# Designing a nanobody against a STAS domain protein

The target is a STAS domain-containing protein from Desulfobacteraceae.

Target sequence: MEIIQENTKGVEIFSVKGSLDSNTSTEFETRIYAALESGQRKLILNLEDLEYISSAGIRVMLKTTKDLKRMEGTVVLCALQDYVKEVFDIAGFDGYLNIEKSLEEAMVKI

Starting nanobody, numbered sequentially rather than by an antibody scheme: QVQLVESGGGLVQPGRSLRLSCAASGYTFSDAVMAWYRQAPGKQRELVASIISEDFTNYADSVKGRFTISRDNGKNTVYLQMNSLKPEDTAVYYCNVAGRGYWGQGTQVTVSS

Modelled complex:
């Protein structure tokens, strides 16, 4: 797993490459919450290069979404590969998570 | 080698209950999204229920309130409790590891008077 983190116009963008599973999700969560501790409240998770997600990875995304809502912030997921999108569809999260087709659309939404 | 084995199917009268089990070997469920699908003769396979954790489950509208999915990670097993069975629930039921393409061979459920 590789995470590239950048800030553009007050939006913290996490680009995640590879797999989010029980072995890698702890580092992902740690980086997200470090950004929240520094005051970031607008996050984009760019999943263009994410090839696999497990229940552990999904729980981090659900927790992040809930916590940011409570902090009056927002997280948007974008660019899901078909395989990862299928997992989200099966899990029933389409109406719960903010998901956009591309990073460009996510930047407009946020 | 990943193997999924469904069991617990059978012939039952309408209004009765069945509990399906799906045991895995060669794969650890604790980090997986698990699902139950069903396929009736001449119809497409359809999602019945999915589970991430005990707190996050999803159900097809046709089974909400009647079916309950659960998991026991210590036994590496997922369950489908099917109550108030109807003839339209007749199908082969399959368990699946979401997004991985791992499927069991299925267990037949037949609901008929």
């Amino acid at each position: 797993m590789e995470i590239i983190q950048e800030n553009t116009k007050g939006v913290e963008i996490f680009s995640v490459k590879g797999s989010l599973d029980s072995n890698t999700s702890t580092e992902f969560e740690t980086r997200i919450y470090a950004a929240l501790e520094s005051g970031q409240r607008k996050l984009i998770l760019n999943l263009e290069d994410l090839e696999y997600i497990s229940s552990a990875g999904i729980r981090v995304m659900l927790k992040t979404t809930k916590d940011l809502k409570r902090m009056e912030g927002t997280v948007v997921l974008c660019a899901l590969q078909d395989y990862v999108k299928e997992v989200f569809d099966i899990a029933g999260f389409d109406g719960y998570l903010n998901i956009e087709k591309s990073l460009e659309e996510a930047m407009v939404k946020i | 080698q990943v193997q999924l084995v469904e069991s617990g199917g059978g012939l039952v009268q309408p209004g009765r209950s069945l509990r399906l089990s799906c045991a895995a070997s060669g794969y650890t469920f604790s980090d997986a999204v698990m699902a139950w699908y069903r396929q009736a003769p001449g119809k497409q396979r359809e999602l019945v229920a999915s589970i991430i954790s005990e707190d996050f489950t999803n159900y097809a509208d046709s089974v909400k309130g009647r079916f309950t999915i659960s998991r026991d990670n210590g036994k590496n097993t997922v369950y489908l409790q099917m109550n108030s069975l109807k003839p339209e629930d007749t199908a082969v039921y399959y368990c699946n590891v979401a997004g991985r393409g791992y499927w069991g061979q299925g267990t037949q459920v037949t609901v008929s008077s």

Every structure and change in binding described here is computed, not measured.

## 1. S30→V

In the binder's CDR1 loop, S30 hydrogen-bonds through its backbone to target S55. What happens with S30→V?

Result: The prediction is about level, and the starting design remains the baseline. V30 only grazes S55, and the hydrogen bond is gone, which suggests that this bond contributes little.

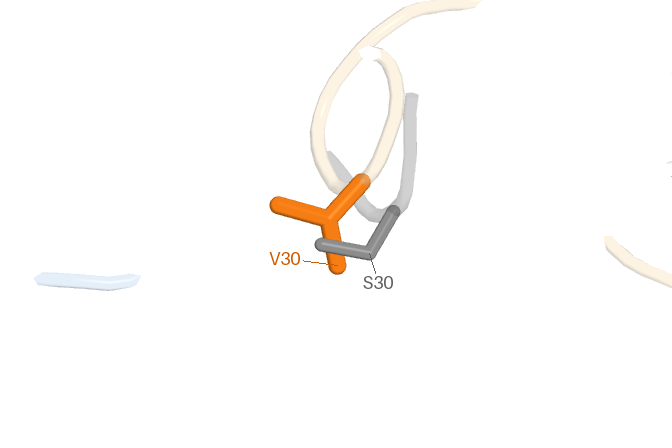
S30→V, with the old side chain gray and the new one orange; target residues, blue in close-ups, are too distant to be drawn here. Throughout, dashed lines are the polar contacts of just the one model drawn; the description keeps to bonds found in a majority of the models.

## 2. F56→L and G99→S

Binder F56 in CDR2 rests against target L62 and F93, while G99 in CDR3 brushes target Y83 and V87. What do F56→L and G99→S do together?

Result: Predicted binding hardly changes, so neither replacement is kept. L56 lies against target R59 and L62, and S99 skims Y52, I53 and V87. Binder S30 loses its bond to S55, and A98 its contact with target I90. The replacements could each be neutral, or could offset one another.

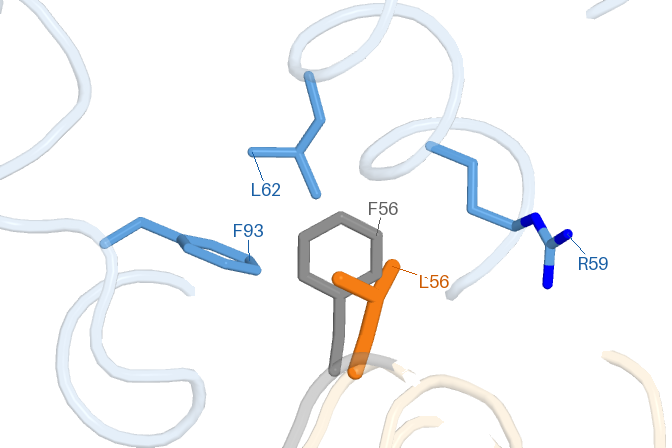
F56→L, with target R59, L62 and F93.

## 3. G99→E

Binder G99 has no side chain and sits just within reach of target Y83 and V87. How does G99→E fare?

Result: This variant comes out behind in the prediction and is dropped. It has no reliably modelled position on the target, so its contacts are unknown. Glutamate may crowd the site or restrict a turn that glycine allows.

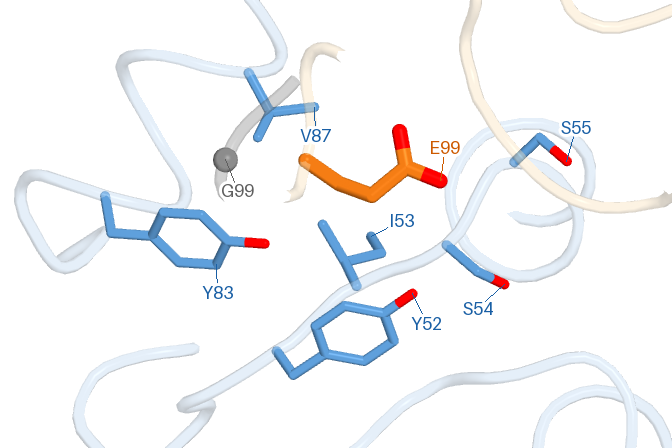
G99→E, with target Y52, I53, S54, S55, Y83 and V87.

## 4. F56→S

The ring of binder F56 meets the hydrophobic target residues L62 and F93. What follows when F56→S puts a small polar group there?

Result: The variant is a far better predicted binder and becomes the baseline. S56 only brushes F93, but binder D31 gains a hydrogen bond to target S55, and binder V33 and A98 settle against target V87. The S30 bond to S55 is lost, as is the packing of binder S50 against target I90. The bulky ring may have kept the rest of the binder from seating well, even though its own contacts looked suitable.

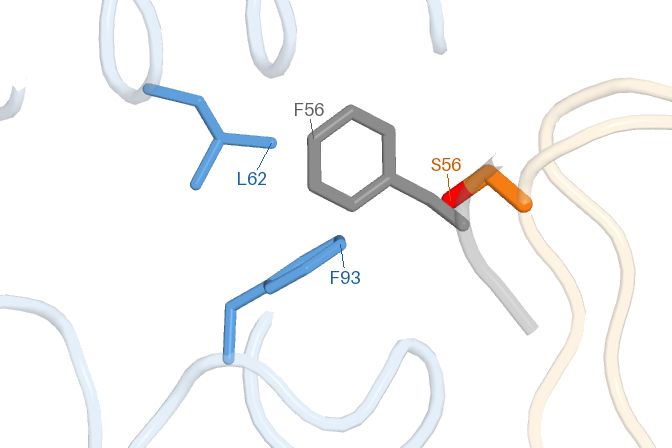
F56→S, with target L62 and F93.

## 5. I52→T

Binder I52 in CDR2 contacts target S55, I58, A91 and F93. What is the effect of I52→T, which keeps the branched shape but is shorter and more polar?

Result: It comes out ahead in the prediction and joins F56→S in the baseline. T52 retains only the F93 contact. However, the backbones of binder A32 and S53 now hydrogen-bond to target S55, and binder E54 forms a salt bridge with target R59. Binder D31 gives up a hydrogen bond to S55 but is no longer close to the like charge of target D21. Again, a smaller CDR2 side chain seems to let other residues find partners.

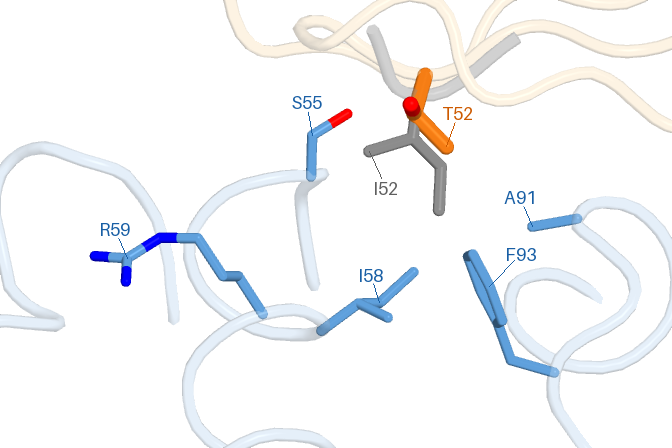
I52→T, with target S55, I58, R59, A91 and F93.

## 6. S56→D

Binder S56 makes only glancing contact with target F93. Does adding a negative charge through S56→D matter?

Result: The two designs are roughly tied in the prediction, and serine stays. D56 sits more fully against F93, to no evident benefit. This position appears to accept a short polar side chain with or without a charge.

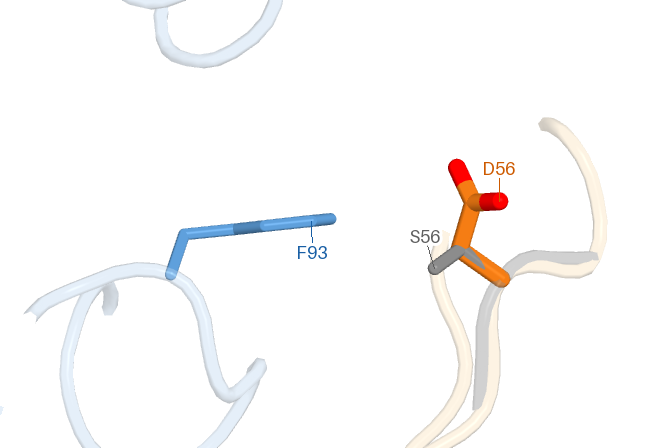
S56→D, with target F93.

## 7. T28→D and F29→I

Neither T28 nor F29, both in the binder's CDR1, touches the target consistently. What comes of combining T28→D and F29→I?

Result: The pair gives a better predicted binder, and both enter the baseline. D28 and I29 also lack lasting target contacts, although binder E54 now lies against its salt-bridge partner, target R59. The contacts do not clearly explain the gain. An effect on loop shape is possible, and neither replacement can be credited alone.

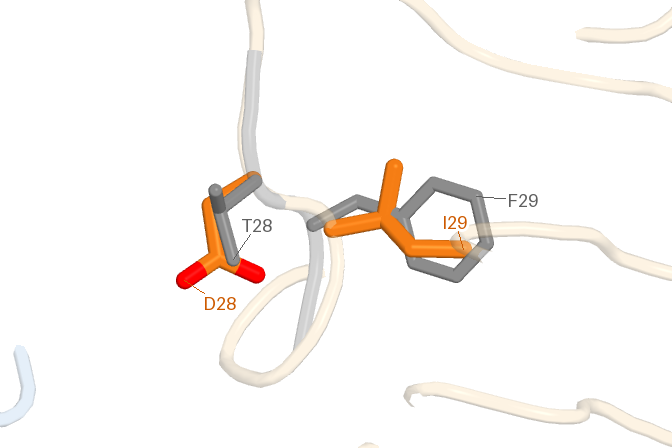
T28→D and F29→I, with no target residue near enough to be drawn.

## 8. R100→Y

In CDR3, binder R100 leans on the ring of target Y52. How does an aromatic partner, introduced by R100→Y, compare?

Result: The variant falls far behind in the prediction, so arginine stays. Y100 still meets Y52, while binder E54 loses its packing against target R59. That modest change hardly explains so large a drop. Arginine's charge or flexibility may matter in ways the contacts do not show.

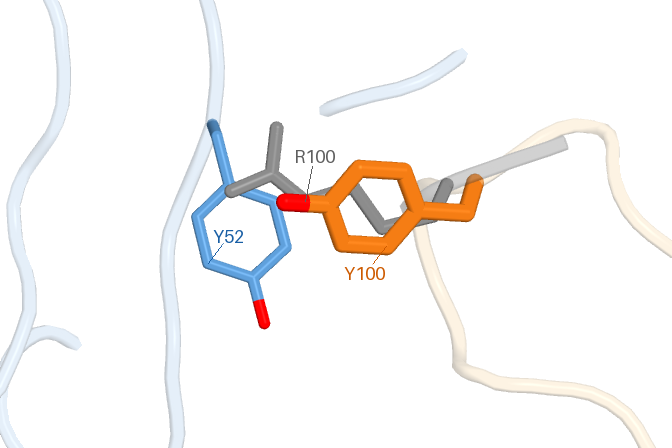
R100→Y, with target Y52.

## 9. D31→E

Binder D31 nestles against target S22, hydrogen-bonding to the side chains of S22 and S54 and the backbones of S22 and A56. Its own backbone bonds to target S55. What does D31→E do, with the same charge on a side chain one carbon longer?

Result: It makes a much poorer predicted binder and is set aside. E31 keeps the S22 contact and the backbone-to-backbone bond with S55, but the side-chain hydrogen bonds vanish. Binder A32 also loses its bond to S55, and E54 its packing against R59. This polar site probably needs the carboxylate at just the distance aspartate provides.

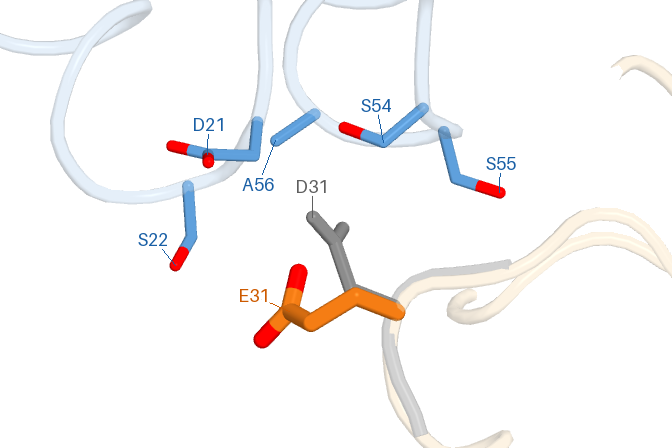
D31→E, with target D21, S22, S54, S55 and A56.

## 10. S50→L

Binder S50 in CDR2 touches target I90 and hydrogen-bonds to its backbone. What if S50→L offers that isoleucine a hydrophobic neighbor?

Result: The prediction puts this variant far behind, with no dependable bound arrangement, and S50 is retained. Leucine's side chain cannot make the hydrogen bond and probably needs more room than is available.

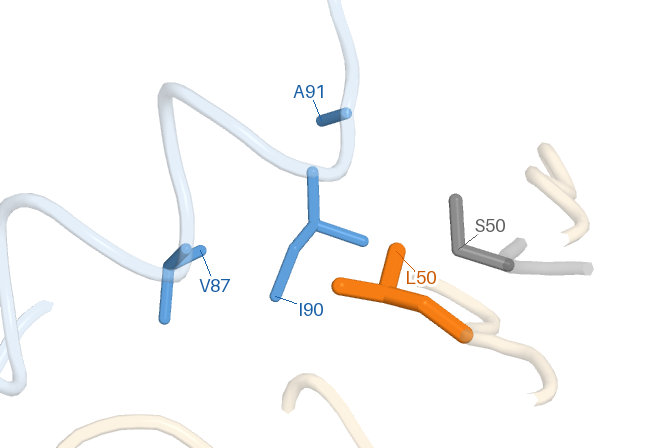
S50→L, with target V87, I90 and A91.

## 11. A98→F

Binder A98 in CDR3 sits against V87 and I90 on a target helix. How does this hydrophobic patch respond to A98→F?

Result: Predicted binding is far poorer, and the baseline stands. The complex cannot be modelled with confidence. Phenylalanine matches the patch in chemistry, so size is the likely problem: a ring may hold apart surfaces that close around a methyl group.

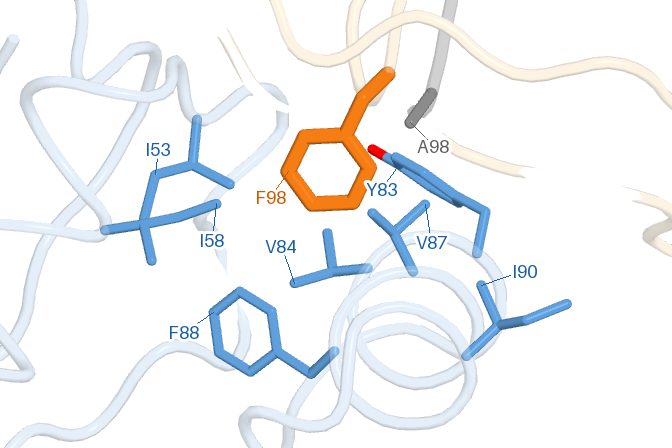
A98→F, with target I53, I58, Y83, V84, V87, F88 and I90.

## 12. A98→Y

What about A98→Y, which replaces the same binder alanine, beside target V87 and I90, with a ring bearing a hydroxyl?

Result: This variant also lands far behind in the prediction and is discarded. Its placement on the target is uncertain. A hydrogen-bonding group does not rescue the ring, which supports the inference that space here is tight.

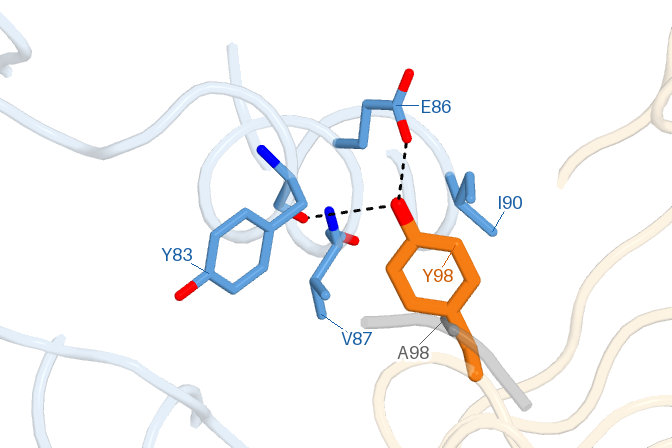
A98→Y, with target Y83, E86, V87 and I90.

## 13. V33→F

Binder V33 reaches target V87 from CDR1. What happens when V33→F enlarges the hydrophobic side chain on this loop?

Result: The variant is a much poorer predicted binder, so valine remains. No trustworthy bound structure emerges. V33 and A98 both meet V87, and they plausibly face a similar limit on size.

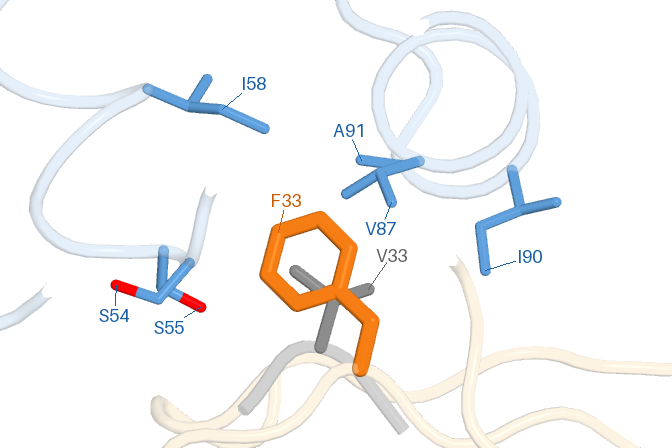
V33→F, with target S54, S55, I58, V87, I90 and A91.

## 14. A32→R

Binder A32 uses its backbone to hydrogen-bond to target S55. What does the long, positive side chain of A32→R change?

Result: The variant comes out far behind in the prediction and is not kept. R32 lies against target Y52 and hydrogen-bonds to it, and binder V33 gains contact with target A91. But position 32 loses its bond to S55, binder D31 loses a backbone bond to the same serine, and binder N58 parts from target G92. The new contacts seem to come at the expense of more valuable ones.

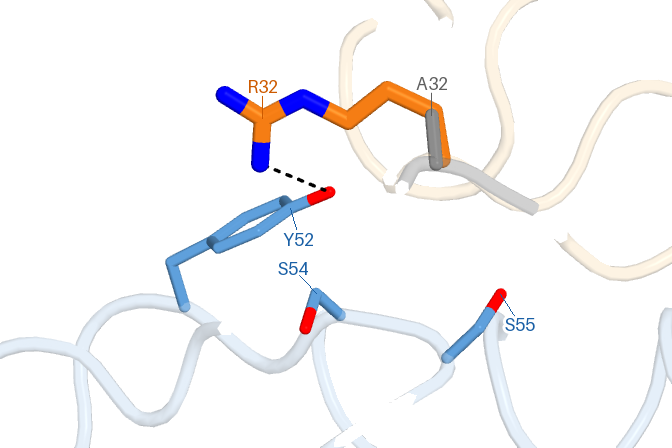
A32→R, with target Y52, S54 and S55.

## 15. S50→N and E54→K

Binder S50 touches target I90 and bonds to its backbone, while binder E54 pairs with target R59. Where do S50→N and E54→K lead together?

Result: They give a far poorer predicted binder with no settled position on the target, and both are dropped. Lysine would bring a positive charge toward R59, and asparagine may not fit where serine does. Either or both could be responsible.

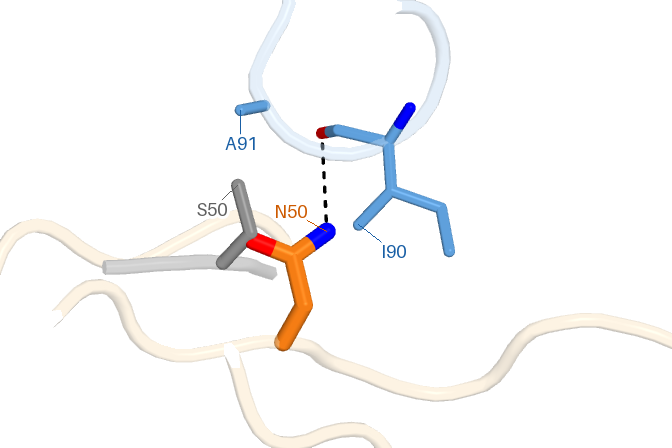
S50→N, with target I90 and A91.

## 16. G99→R

In the current baseline, binder G99 lightly touches target Y52, Y83 and V87. How does G99→R fare beside these tyrosines?

Result: It trails the baseline by a wide margin in the prediction, and glycine stays. The bound structure is too uncertain for contacts to be read. Since glutamate also lost ground here, bulk or backbone restriction is a likelier cause than the sign of the charge.

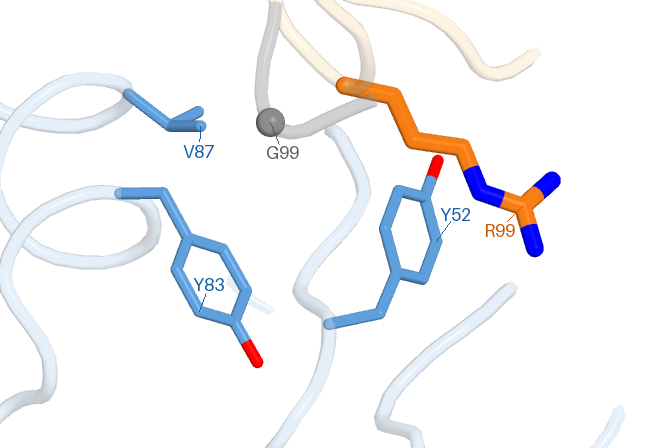
G99→R, with target Y52, Y83 and V87.

## 17. G99→A

And if G99→A adds only a methyl group where the binder grazes target Y52, Y83 and V87?

Result: This is a poorer predicted binder too, though less markedly than with arginine, and the baseline is unchanged. A99 rests against Y52, yet even a methyl may disturb the loop's shape or fit. Serine came out level here, but only alongside F56→L in the starting design, so its own effect is unknown.

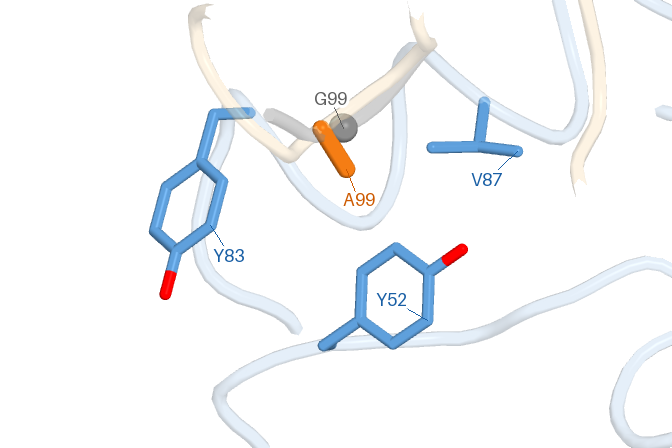
G99→A, with target Y52, Y83 and V87.

## 18. A32→L

The backbone of binder A32 bonds to target S55. What does the larger, uncharged replacement A32→L do?

Result: It finishes far behind in the prediction, and alanine is kept. L32 reaches target Y52, but the bond to S55 disappears, along with the packing of binder E54 against target R59. Leucine and arginine make a similar trade, suggesting that a large side chain here displaces the backbone from S55.

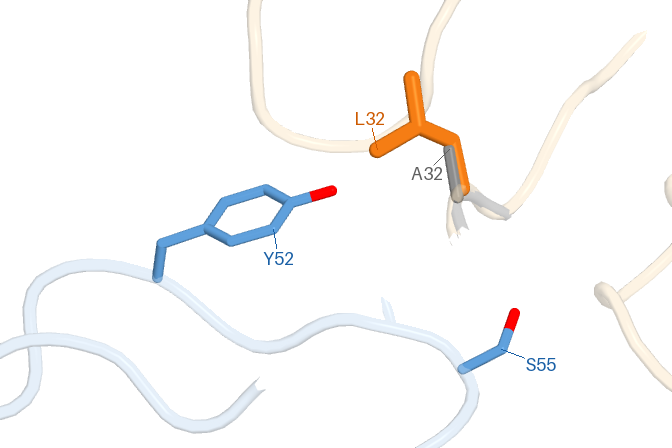
A32→L, with target Y52 and S55.

## What the target wants from a binder

The best design overall is variant 7, which carries T28→D, F29→I, I52→T and F56→S. It is a far better predicted binder than the starting nanobody, and its interface is modelled with confidence.

Final sequence: QVQLVESGGGLVQPGRSLRLSCAASGYDISDAVMAWYRQAPGKQRELVASITSEDSTNYADSVKGRFTISRDNGKNTVYLQMNSLKPEDTAVYYCNVAGRGYWGQGTQVTVSS

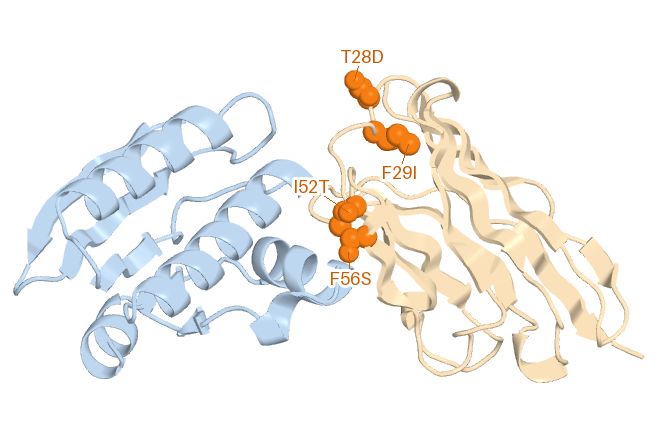
The whole final complex, with the target pale blue, the binder pale orange and the side chains that differ from the start as orange spheres.

At the polar site formed by target S22, S54, S55 and A56, the predictions favor precise hydrogen bonding. Binder D31 supplies a short carboxylate, while the backbones of binder D31, A32 and S53 gather around S55. Glutamate at 31 and large side chains at 32 are best avoided.

Around target V87, I90, A91 and G92, they favor a close fit: compact hydrophobic residues at binder 33 and 98, a small hydrogen-bonding serine at 50, and glycine at 99. Aromatic rings at 33 or 98 and leucine at 50 are strongly disfavored. Binder L47, in the framework, touches I90, and N58 bonds to that residue's backbone, though neither was varied.

Near target F93, the predictions prefer small polar residues at binder 52 and 56 to the original hydrophobic ones. Binder E54 complements target R59, although its contribution was never isolated, and arginine is preferred to tyrosine at binder 100, against target Y52. Binder D28 and I29 help as a pair, for unclear reasons. Overall, the predictions favor side chains small enough to let the hydrogen bonds form, and disfavor added bulk even when it brings new contacts.